Minibinder design against hibiscus cell wall / vacuolar inhibitor of fructosidase 1

This site asks a binder to cover a helical surface of mixed chemistry. Small residues such as glycine, alanine and serine lie between aromatic rings, with charged side chains, mostly positive, around the edge. The target is cell wall / vacuolar inhibitor of fructosidase 1 from Hibiscus trionum, possibly a single domain of it, and the binder has 76 residues. All structures and effects described here are a model's predictions, plausible but untested by experiment.

Target sequence: MSLGQLPYESTCKQTPFYDLCVSMLGSDPRGSSATVSELGLIAARSVFATASGTLYQIATLLRSATDPNLKKALSGCVDSYNTITKTDIPAAIEALETNNPKKAVSSAADAANEAQRCEDGFGGKSPVSDNNKMVHDRAVILQSIASLLH

Starting binder: MRVKFPYDDPYEAFAAIYAWLLAHYPGADDKSAMRLFQKFLEVLVELGITEITEEEMQEKFEKIIEEDPELKRVFQ

Predicted complex (target, then binder):
């Protein structure tokens, strides 16, 4: 491994979240020798784990919610995060593995949009804003990495 | 291992469980592993589980696999 020449550092410079990207990709031991496609798989797994944790927290909040407007907003978040974990990320991984970068890009973009949609559903006061940002930014990193593939 | 929910960072808890799942079923593709994990998440939510040991995780994964024909075909 060359000084200042880790492959994911160059890739992360092409994302809007350099520090988060370096942290995500550097935490996987395969990241130091990964191809751009393999870096995409690492990012997709990170989105999946973050989205899964957020879904658990949303579901827990929904179980105890009594305000109808809060319940409606949280139910919308359940729908969004089910889309991320059951549809978007599985499709992105399949697309990366089958050399379909356009599908990987669109699947990651949808995951980012779904996290934002959950946030927007609260009309300004979301109990899960930090979670939504964490998922959103990771999905944008995945989208950026997938966009580098030809 | 023992995992608590929510971990101070929900990412940490679910990353640990998912890493355990991948290590325990090393031949499984990501799509199949994620599908199994999603059903596990549904169990955690339904039962209100806030803490789980490795042995309990394995028992729940095995039950989910046995009860799902598609997963049973993949994981046996």
């Amino acid at each position: 491994m060359s000084l200042g020449q880790l492959p994911y550092e160059s890739t992360c410079k092409q994302t809007p979240f350099y520090d988060l990207c370096v942290s995500m990709l550097g935490s996987d031991p395969r990241g130091s020798s990964a191809t751009v496609s393999e870096l995409g798989l690492i990012a997709a797994r990170s989105v999946f784990a973050t989205a899964s944790g957020t879904l658990y927290q949303i579901a827990t909040l929904l179980r105890s919610a009594t305000d109808p407007n809060l319940k409606k907003a949280l139910s919308g978040c359940v729908d969004s995060y089910n889309t991320i974990t059951k549809t978007d990320i599985p499709a992105a991984i399949e697309a990366l593995e089958t050399n379909n970068p356009k599908k990987a890009v669109s699947s990651a973009a949808d995951a980012a949009n779904e996290a934002q949609r959950c946030e927007d559903g609260f009309g300004g006061k979301s109990p899960v804003s930090d979670n939504n940002k964490m998922v959103h930014d990771r999905a944008v990193i995945l989208q950026s990495i997938a966009s580098l593939l030809h | 291992m023992r995992v608590k929910f929510p971990y101070d960072d929900p990412y940490e808890a679910f990353a640990a469980i998912y890493a355990w799942l991948l290590a325990h079923y090393p031949g499984a593709d990501d799509k199949s592993a994620m599908r199994l994990f999603q059903k596990f998440l549904e169990v955690l939510v339904e039962l209100g589980i806030t803490e789980i040991t490795e042995e309990e995780m394995q028992e729940k994964f095995e039950k989910i696999i046995e009860e799902d024909p598609e997963l049973k075909r993949v994981f046996q």

The binder's first helix lies along the target's Ser46 to Tyr56, while its second runs from the target's Arg45 and Ile93, past Phe48, to Arg63. Each mutant is built on and compared with the reference, meaning the best design so far. Edits always refer to the binder.

Mutant 1. Y18R+L47F changes Tyr18, which rests on the target's Phe48 from the first helix, and Leu47, which has no lasting target contact. The modelled interaction gets weaker. Arg18 leaves Phe48 for the target's Arg45, Phe47 stays off the target, and the binder's Phe14 loses its contacts with Gly53 and Tyr56. Charge repulsion and lost aromatic packing are plausible causes.

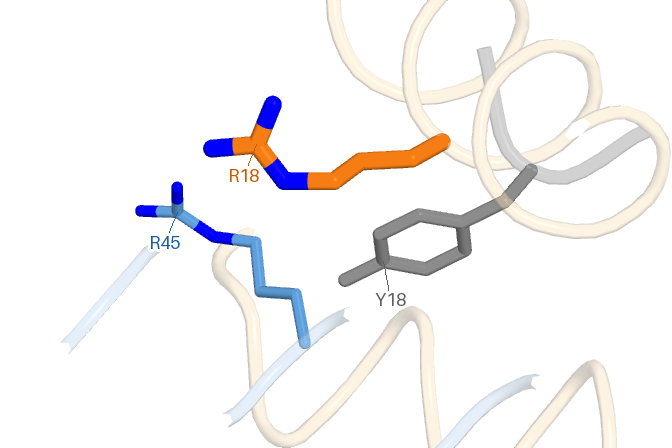
Y18R beside the target's Arg45, with the old side chain gray, the new one orange and the target blue. Dashes in these pictures mark polar contacts in a single prediction; only those that persist from model to model count as bonds in the text.

Mutant 2. L41Q+V45Y alters the second helix, where Leu41 touches the target's Ser52, Leu55 and Tyr56, and Val45 meets Tyr56, Ala59 and Arg63. The pair is predicted to diminish binding. Gln41 gives up Leu55 but hydrogen-bonds to the Ser52 backbone, and Tyr45 adds bonds to the Ala59 backbone and Arg63. These may not repay the cost of stripping water from polar groups.

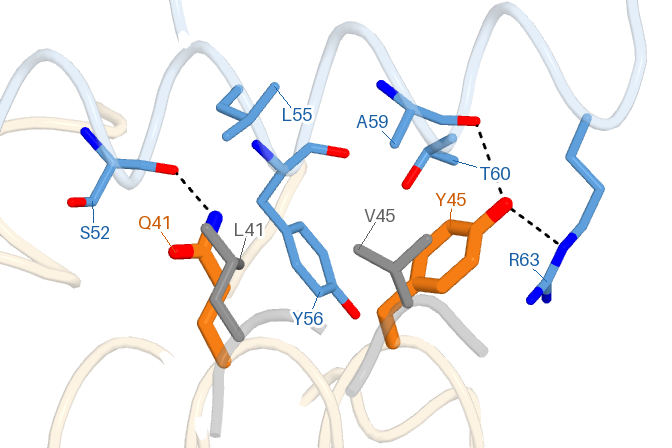
L41Q+V45Y with the target's Ser52, Leu55, Tyr56, Ala59 and Arg63.

Mutant 3. Q38L replaces a second-helix glutamine that lies against the target's Phe48 and Lys86 and hydrogen-bonds to the Thr85 backbone. The modelled interaction gets stronger, and this becomes the reference. Leu38 packs against all three, and the backbone of the binder's Tyr7 gains a bond to the target's Gln57. The shorter, nonpolar side chain probably fits better beside Phe48.

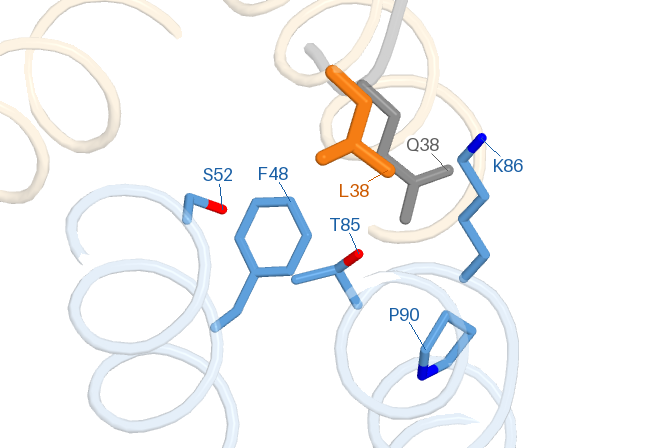
Q38L among the target's Phe48, Thr85 and Lys86.

Mutant 4. Y11P+A15R acts on the first helix, where Tyr11 bonds to the target's Ser46 and touches Ala49, Thr50 and Arg138, while Ala15 just grazes Ala49. Predicted binding gets a boost, and both edits join the reference. Pro11 sits on the target's Thr50, Gly53 and Asn131. Arg15 bonds to Thr50 and reaches Ala49 and Arg138, despite the like charge. Moving bulk from position 11 to 15 may seat the helix better, though neither edit is tested alone.

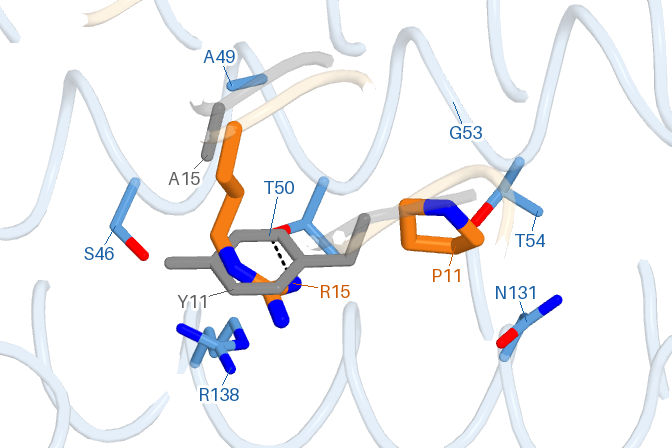
Y11P+A15R with the target's Ala49, Thr50, Gly53, Asn131 and Arg138.

Mutant 5. L38N+K60L swaps Leu38, in contact with the target's Phe48, Thr85 and Lys86, and the noncontacting Lys60 in the third helix. Predicted binding holds steady, so the reference stays. Asn38 keeps Phe48 and bonds to the Thr85 backbone, while the binder's Glu42 gains a salt bridge to Lys86. These polar links may offset the lost packing.

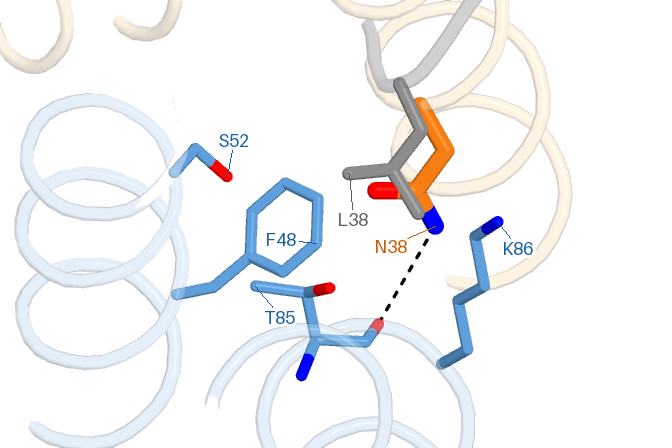
L38N near the target's Phe48, Thr85 and Lys86.

Mutant 6. In P11D+Y18L+F37L+E46D, the outgoing Pro11 touches the target's Thr50, Gly53 and Asn131; Tyr18 touches Arg45, Phe48 and Ala49; Phe37 touches Phe48 and Ser52; and Glu46 skims Arg63. The modelled interaction gets much weaker. Asp11 forms a salt bridge with the target's Arg138 but leaves Gly53 and Asn131, Leu18 hardly reaches the target, and Leu37 loses Ser52. Losing two rings likely outweighs the new ion pair.

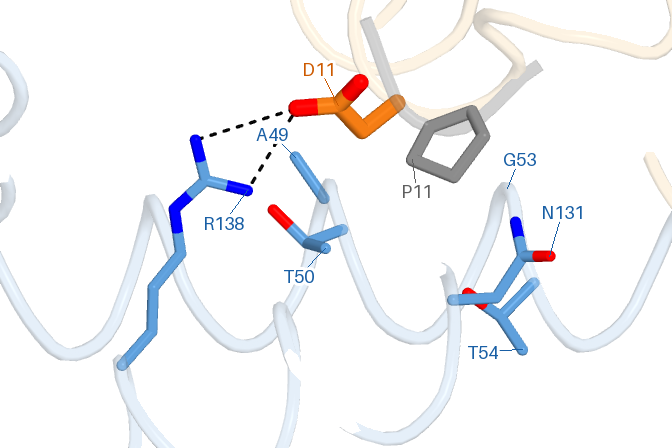
P11D with the target's Thr50, Gly53, Asn131 and Arg138.

Mutant 7. D30N+L41G changes Asp30, which pairs with the target's Arg45, touches Ile93 and sits near the like-charged Glu97, along with Leu41, which covers Ser52, Leu55 and Tyr56. The modelled interaction is about as strong as before, and neither edit is kept. Asn30 trades its salt bridge for a hydrogen bond to Glu97, Gly41 touches nothing, and the binder's Glu42 pairs with the target's Lys86. Relieved repulsion might compensate for the missing leucine.

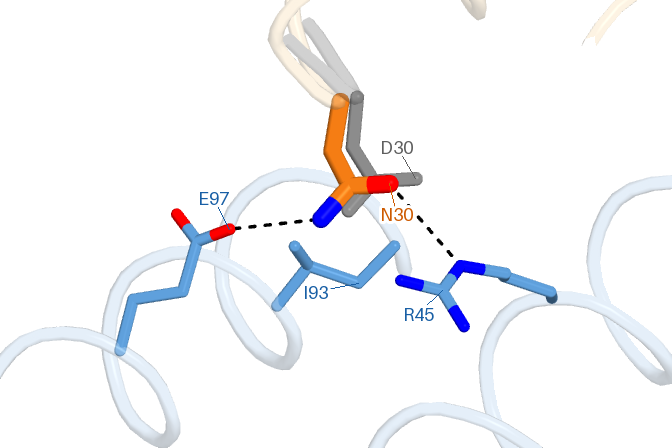
D30N with the target's Arg45, Ile93 and Glu97.

Mutant 8. K4R+P6T+Y7F+E54S alters two strand positions, a loop position and one in the third helix, none in steady contact with the target. The set is predicted to boost binding, and all four edits enter the reference. Only Phe7 makes a new contact, against the target's Tyr56. Ring-to-ring packing is a reasonable explanation, but the other edits could contribute through the binder's fold.

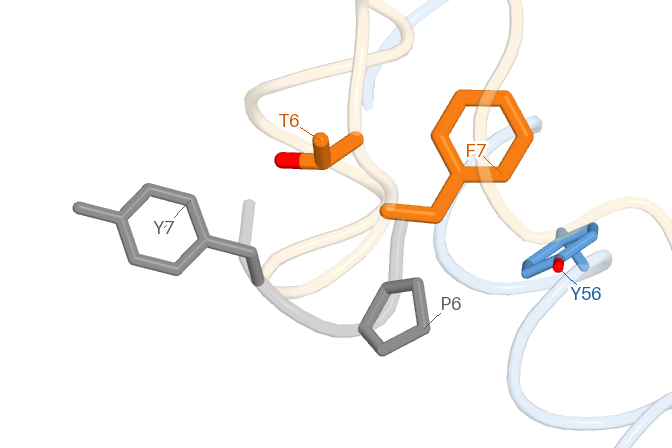
Y7F and P6T near the target's Tyr56.

Mutant 9. V3I+P10A changes the noncontacting loop residue Val3 and the first helix's Pro10, which lies on the target's Gly53, Tyr56 and Gln57. With little change in predicted binding, the reference stands. Ala10 keeps all three contacts, although the binder's Leu41 slips off Tyr56. A small side chain seems sufficient at position 10.

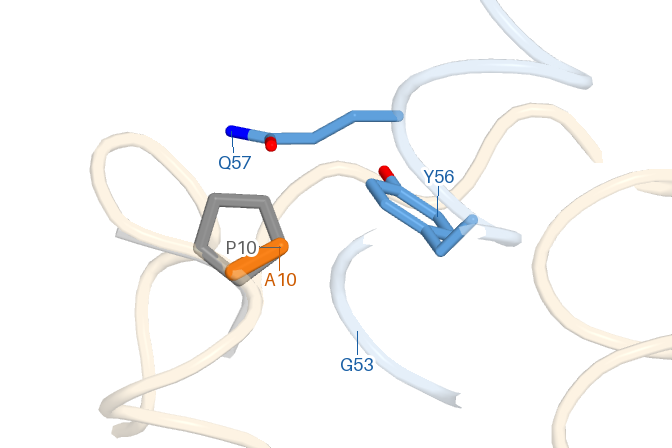
P10A against the target's Gly53, Tyr56 and Gln57.

Mutant 10. E55S removes a charge from the third helix, away from the interface. The modelled interaction is essentially unchanged, and the edit is dropped. Ser55 makes no target contact either, which likely explains the indifference.

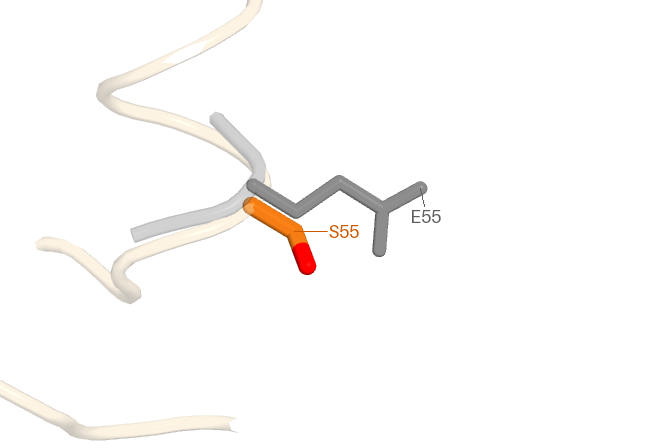
E55S, with no target residue close enough to draw.

Mutant 11. F14L+Y18F+M34K+E42Q replaces Phe14 on the target's Ser52, Gly53 and Tyr56; Tyr18 on Arg45, Phe48 and Ala49; Met34 on Phe48, Pro90 and Ile93; and Glu42, which brushes Lys86. Together they are predicted to diminish binding sharply. Leu14 retains only Gly53 and Gln42 loses touch, while Phe18 and Lys34 keep their neighbours. Thinner coverage at 14 and a charge in the nonpolar patch at 34 are both suspects.

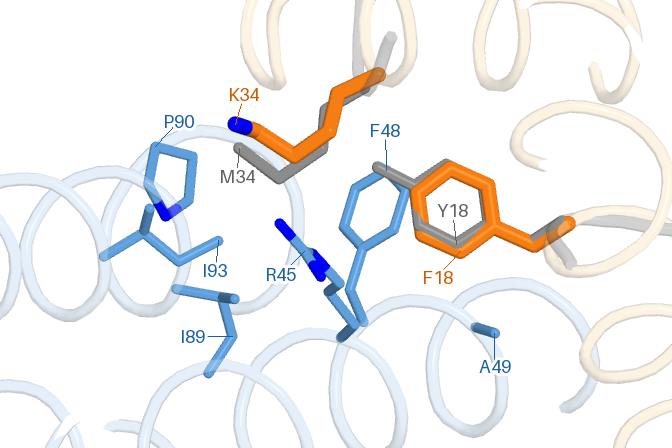
M34K and Y18F with the target's Arg45, Phe48, Ala49, Pro90 and Ile93.

Mutant 12. Y18M+I49W exchanges Tyr18, over the target's Arg45, Phe48 and Ala49, and the loop residue Ile49, whose backbone bonds to Tyr56. A much weaker modelled interaction follows. Met18 loses Arg45, and Trp49 keeps the backbone bond without adding contacts. So small a contact change does not explain the size of the drop.

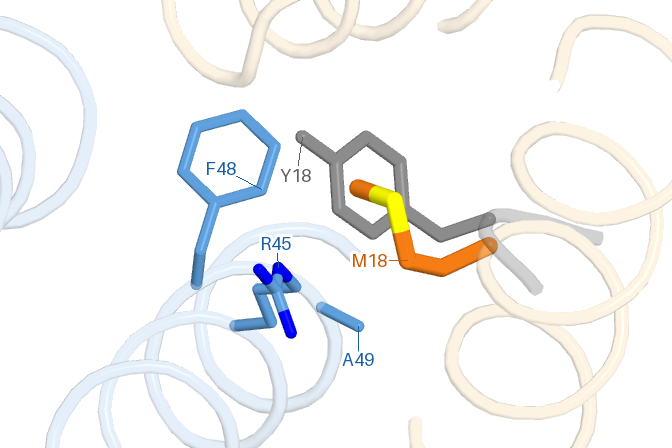
Y18M with the target's Arg45, Phe48 and Ala49.

Mutant 13. F37I+L44F changes two second-helix residues, Phe37 on the target's Phe48 and Ser52, and Leu44 on Tyr56. The combination is predicted to diminish binding. Phe44 still meets Tyr56, but Ile37 loses Ser52, as leucine did in mutant 6. Position 37 may need a ring's reach, though crowding at 44 is also possible.

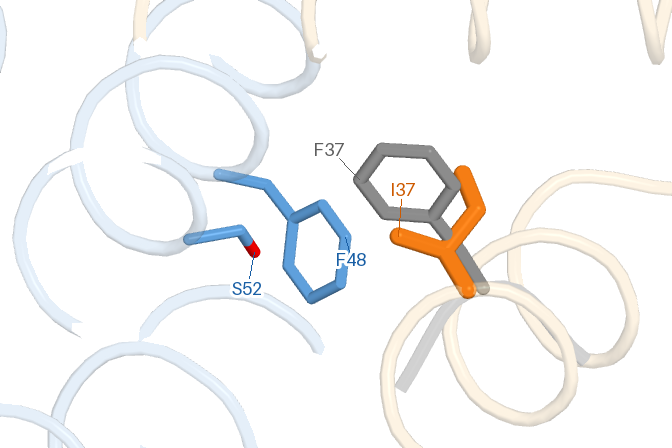
F37I beside the target's Phe48 and Ser52.

Mutant 14. P10A, now alone, replaces the proline touching the target's Gly53, Tyr56 and Gln57. Predicted binding stays level, and the reference keeps proline. Ala10 holds Gly53 and Tyr56 but misses Gln57, suggesting that this last contact matters little.

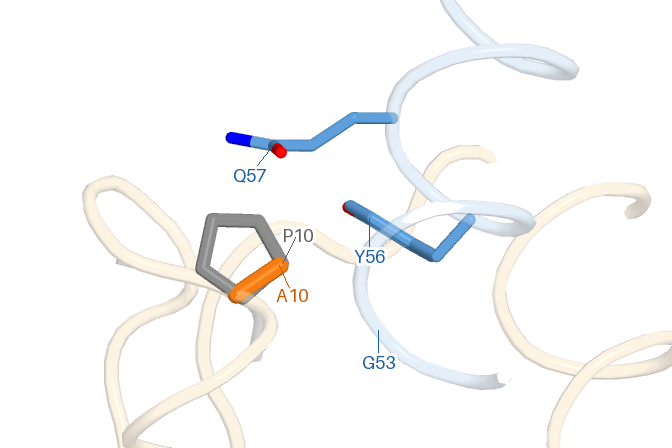
P10A near the target's Gly53, Tyr56 and Gln57.

Mutant 15. D9N neutralizes a loop aspartate with no regular target partner. The modelled interaction hardly moves, so Asp9 remains. Asn9 finds no partner either, and the charge here appears unimportant.

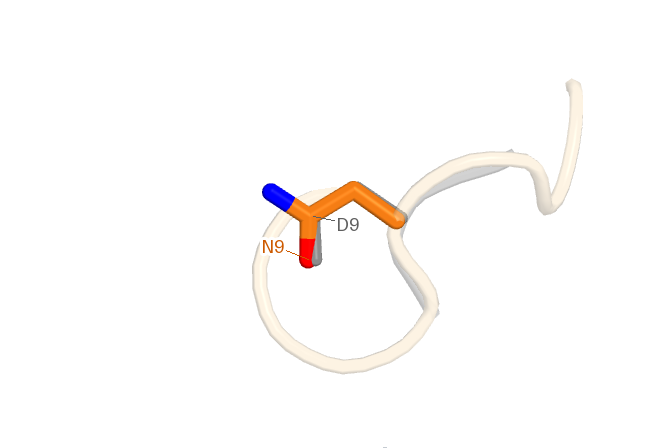
D9N, with no target residue within drawing range.

Mutant 16. A16G trims a first-helix alanine that stays clear of the target. No real change in binding is predicted, and the reference is retained. Gly16 also makes no contact, and any helix destabilization from glycine seems too small to register.

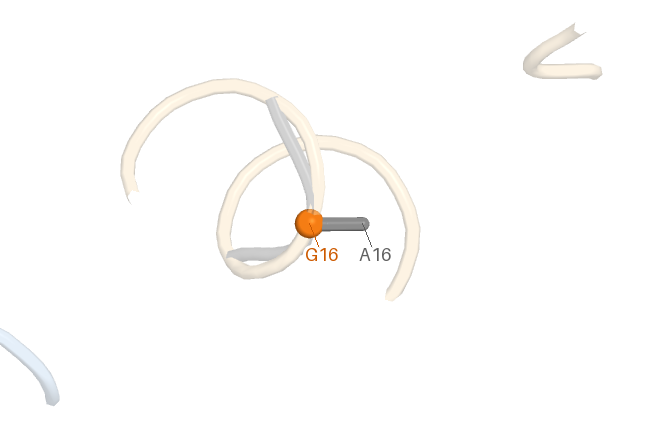
A16G, with no target residue near enough to show.

Mutant 17. P11T+L38N replaces Pro11, on the target's Thr50 and Gly53, and Leu38, on Phe48, Thr85 and Lys86. The modelled interaction remains comparable, and neither edit carries forward. Thr11 keeps both contacts, Asn38 again bonds to the Thr85 backbone, and the binder's Glu42 again pairs with Lys86. Compactness may matter more at 11 than proline itself.

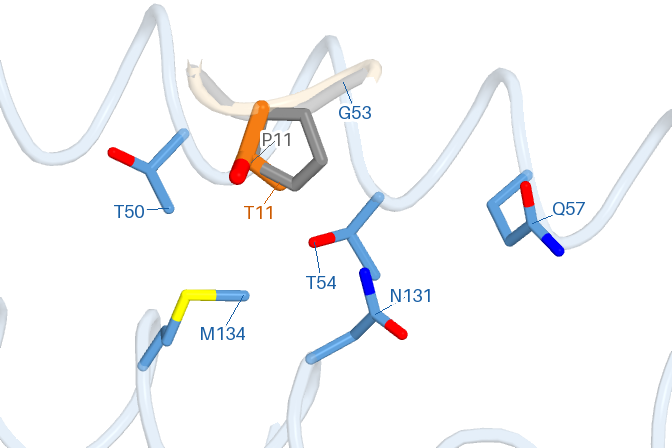
P11T with the target's Thr50 and Gly53.

Mutant 18. R15L+E42L changes Arg15, which bonds to the target's Thr50 and touches Ala49 and Arg138, and Glu42, at the fringe of Lys86. Predicted binding is much the same, leaving the reference in place. Leu15 lies on the target's Ser46, Ala49 and Thr50, while Leu42 makes no contact. Nonpolar packing and less repulsion from Arg138 may make up for the hydrogen bond.

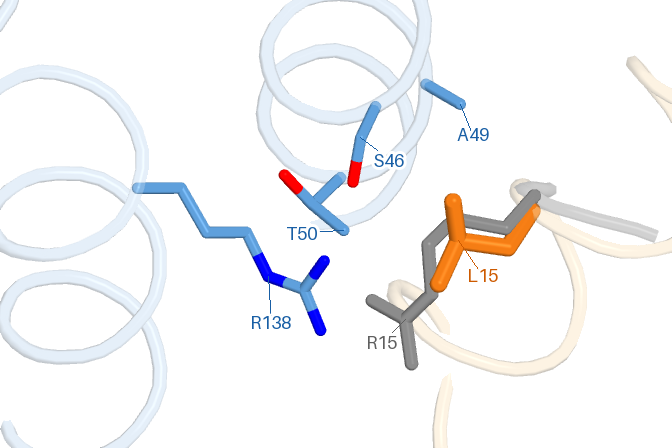
R15L with the target's Ser46, Ala49, Thr50 and Arg138.

Mutant 19. F14W+M34S swaps Phe14, on the target's Ser52, Gly53 and Tyr56, and Met34, on Phe48, Pro90 and Ile93. The modelled interaction gets far weaker. Trp14 keeps its neighbours, but Ser34 reaches only Phe48, and the binder's Pro11 and Arg15 lose Gly53 and Arg138 respectively. The larger ring may lift the first helix while serine leaves a nonpolar patch uncovered.

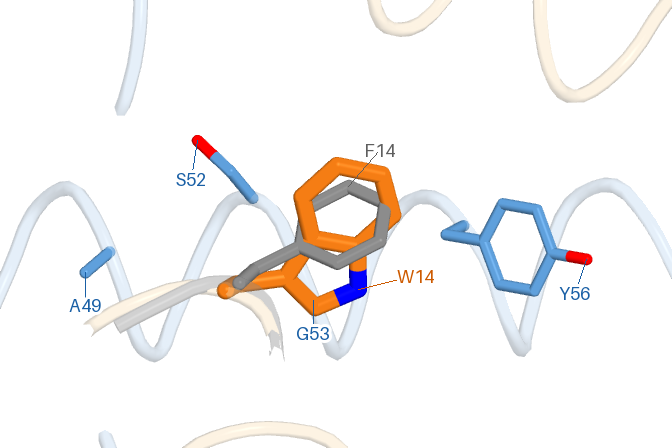
F14W over the target's Ala49, Ser52, Gly53 and Tyr56.

The best design overall is mutant 8, carrying K4R+P6T+Y7F+Y11P+A15R+Q38L+E54S. Its modelled interaction is far stronger than the starting binder's, and its interface is predicted with confidence.

Final binder: MRVRFTFDDPPEAFRAIYAWLLAHYPGADDKSAMRLFLKFLEVLVELGITEITSEEMQEKFEKIIEEDPELKRVFQ

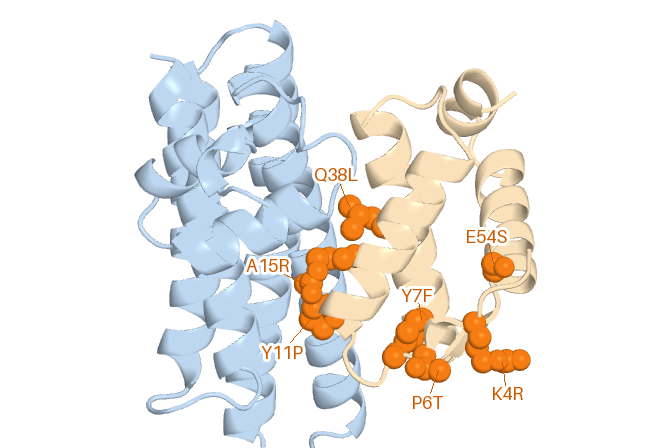
The final complex, with the target pale blue, the binder pale orange and side chains that differ from the start as orange spheres.

The predictions favor broad, mostly nonpolar coverage of the target's helix from Phe48 to Tyr56. The binder's Phe14, Tyr18 and Phe37 supply rings along this stretch, Met34 covers the target's Phe48, Pro90 and Ile93, and Phe7, Leu44 and Val45 gather around its Tyr56. Every mutant altering 14, 18, 34 or 37 has weaker predicted binding, though always with other edits present.

Near the target's Gly53, compact binder residues are favored: proline or alanine at 10, and proline or threonine at 11. Position 15 accepts arginine or leucine across the target's Ala49 and Thr50. At 38, leucine is preferred to glutamine, with asparagine a comparable alternative.

The predictions argue against shrinking the binder's central rings, putting charged or small polar residues at 34, and placing a positive charge at 18 beside the target's Arg45. They also discourage trading packing at these positions for salt bridges at the rim.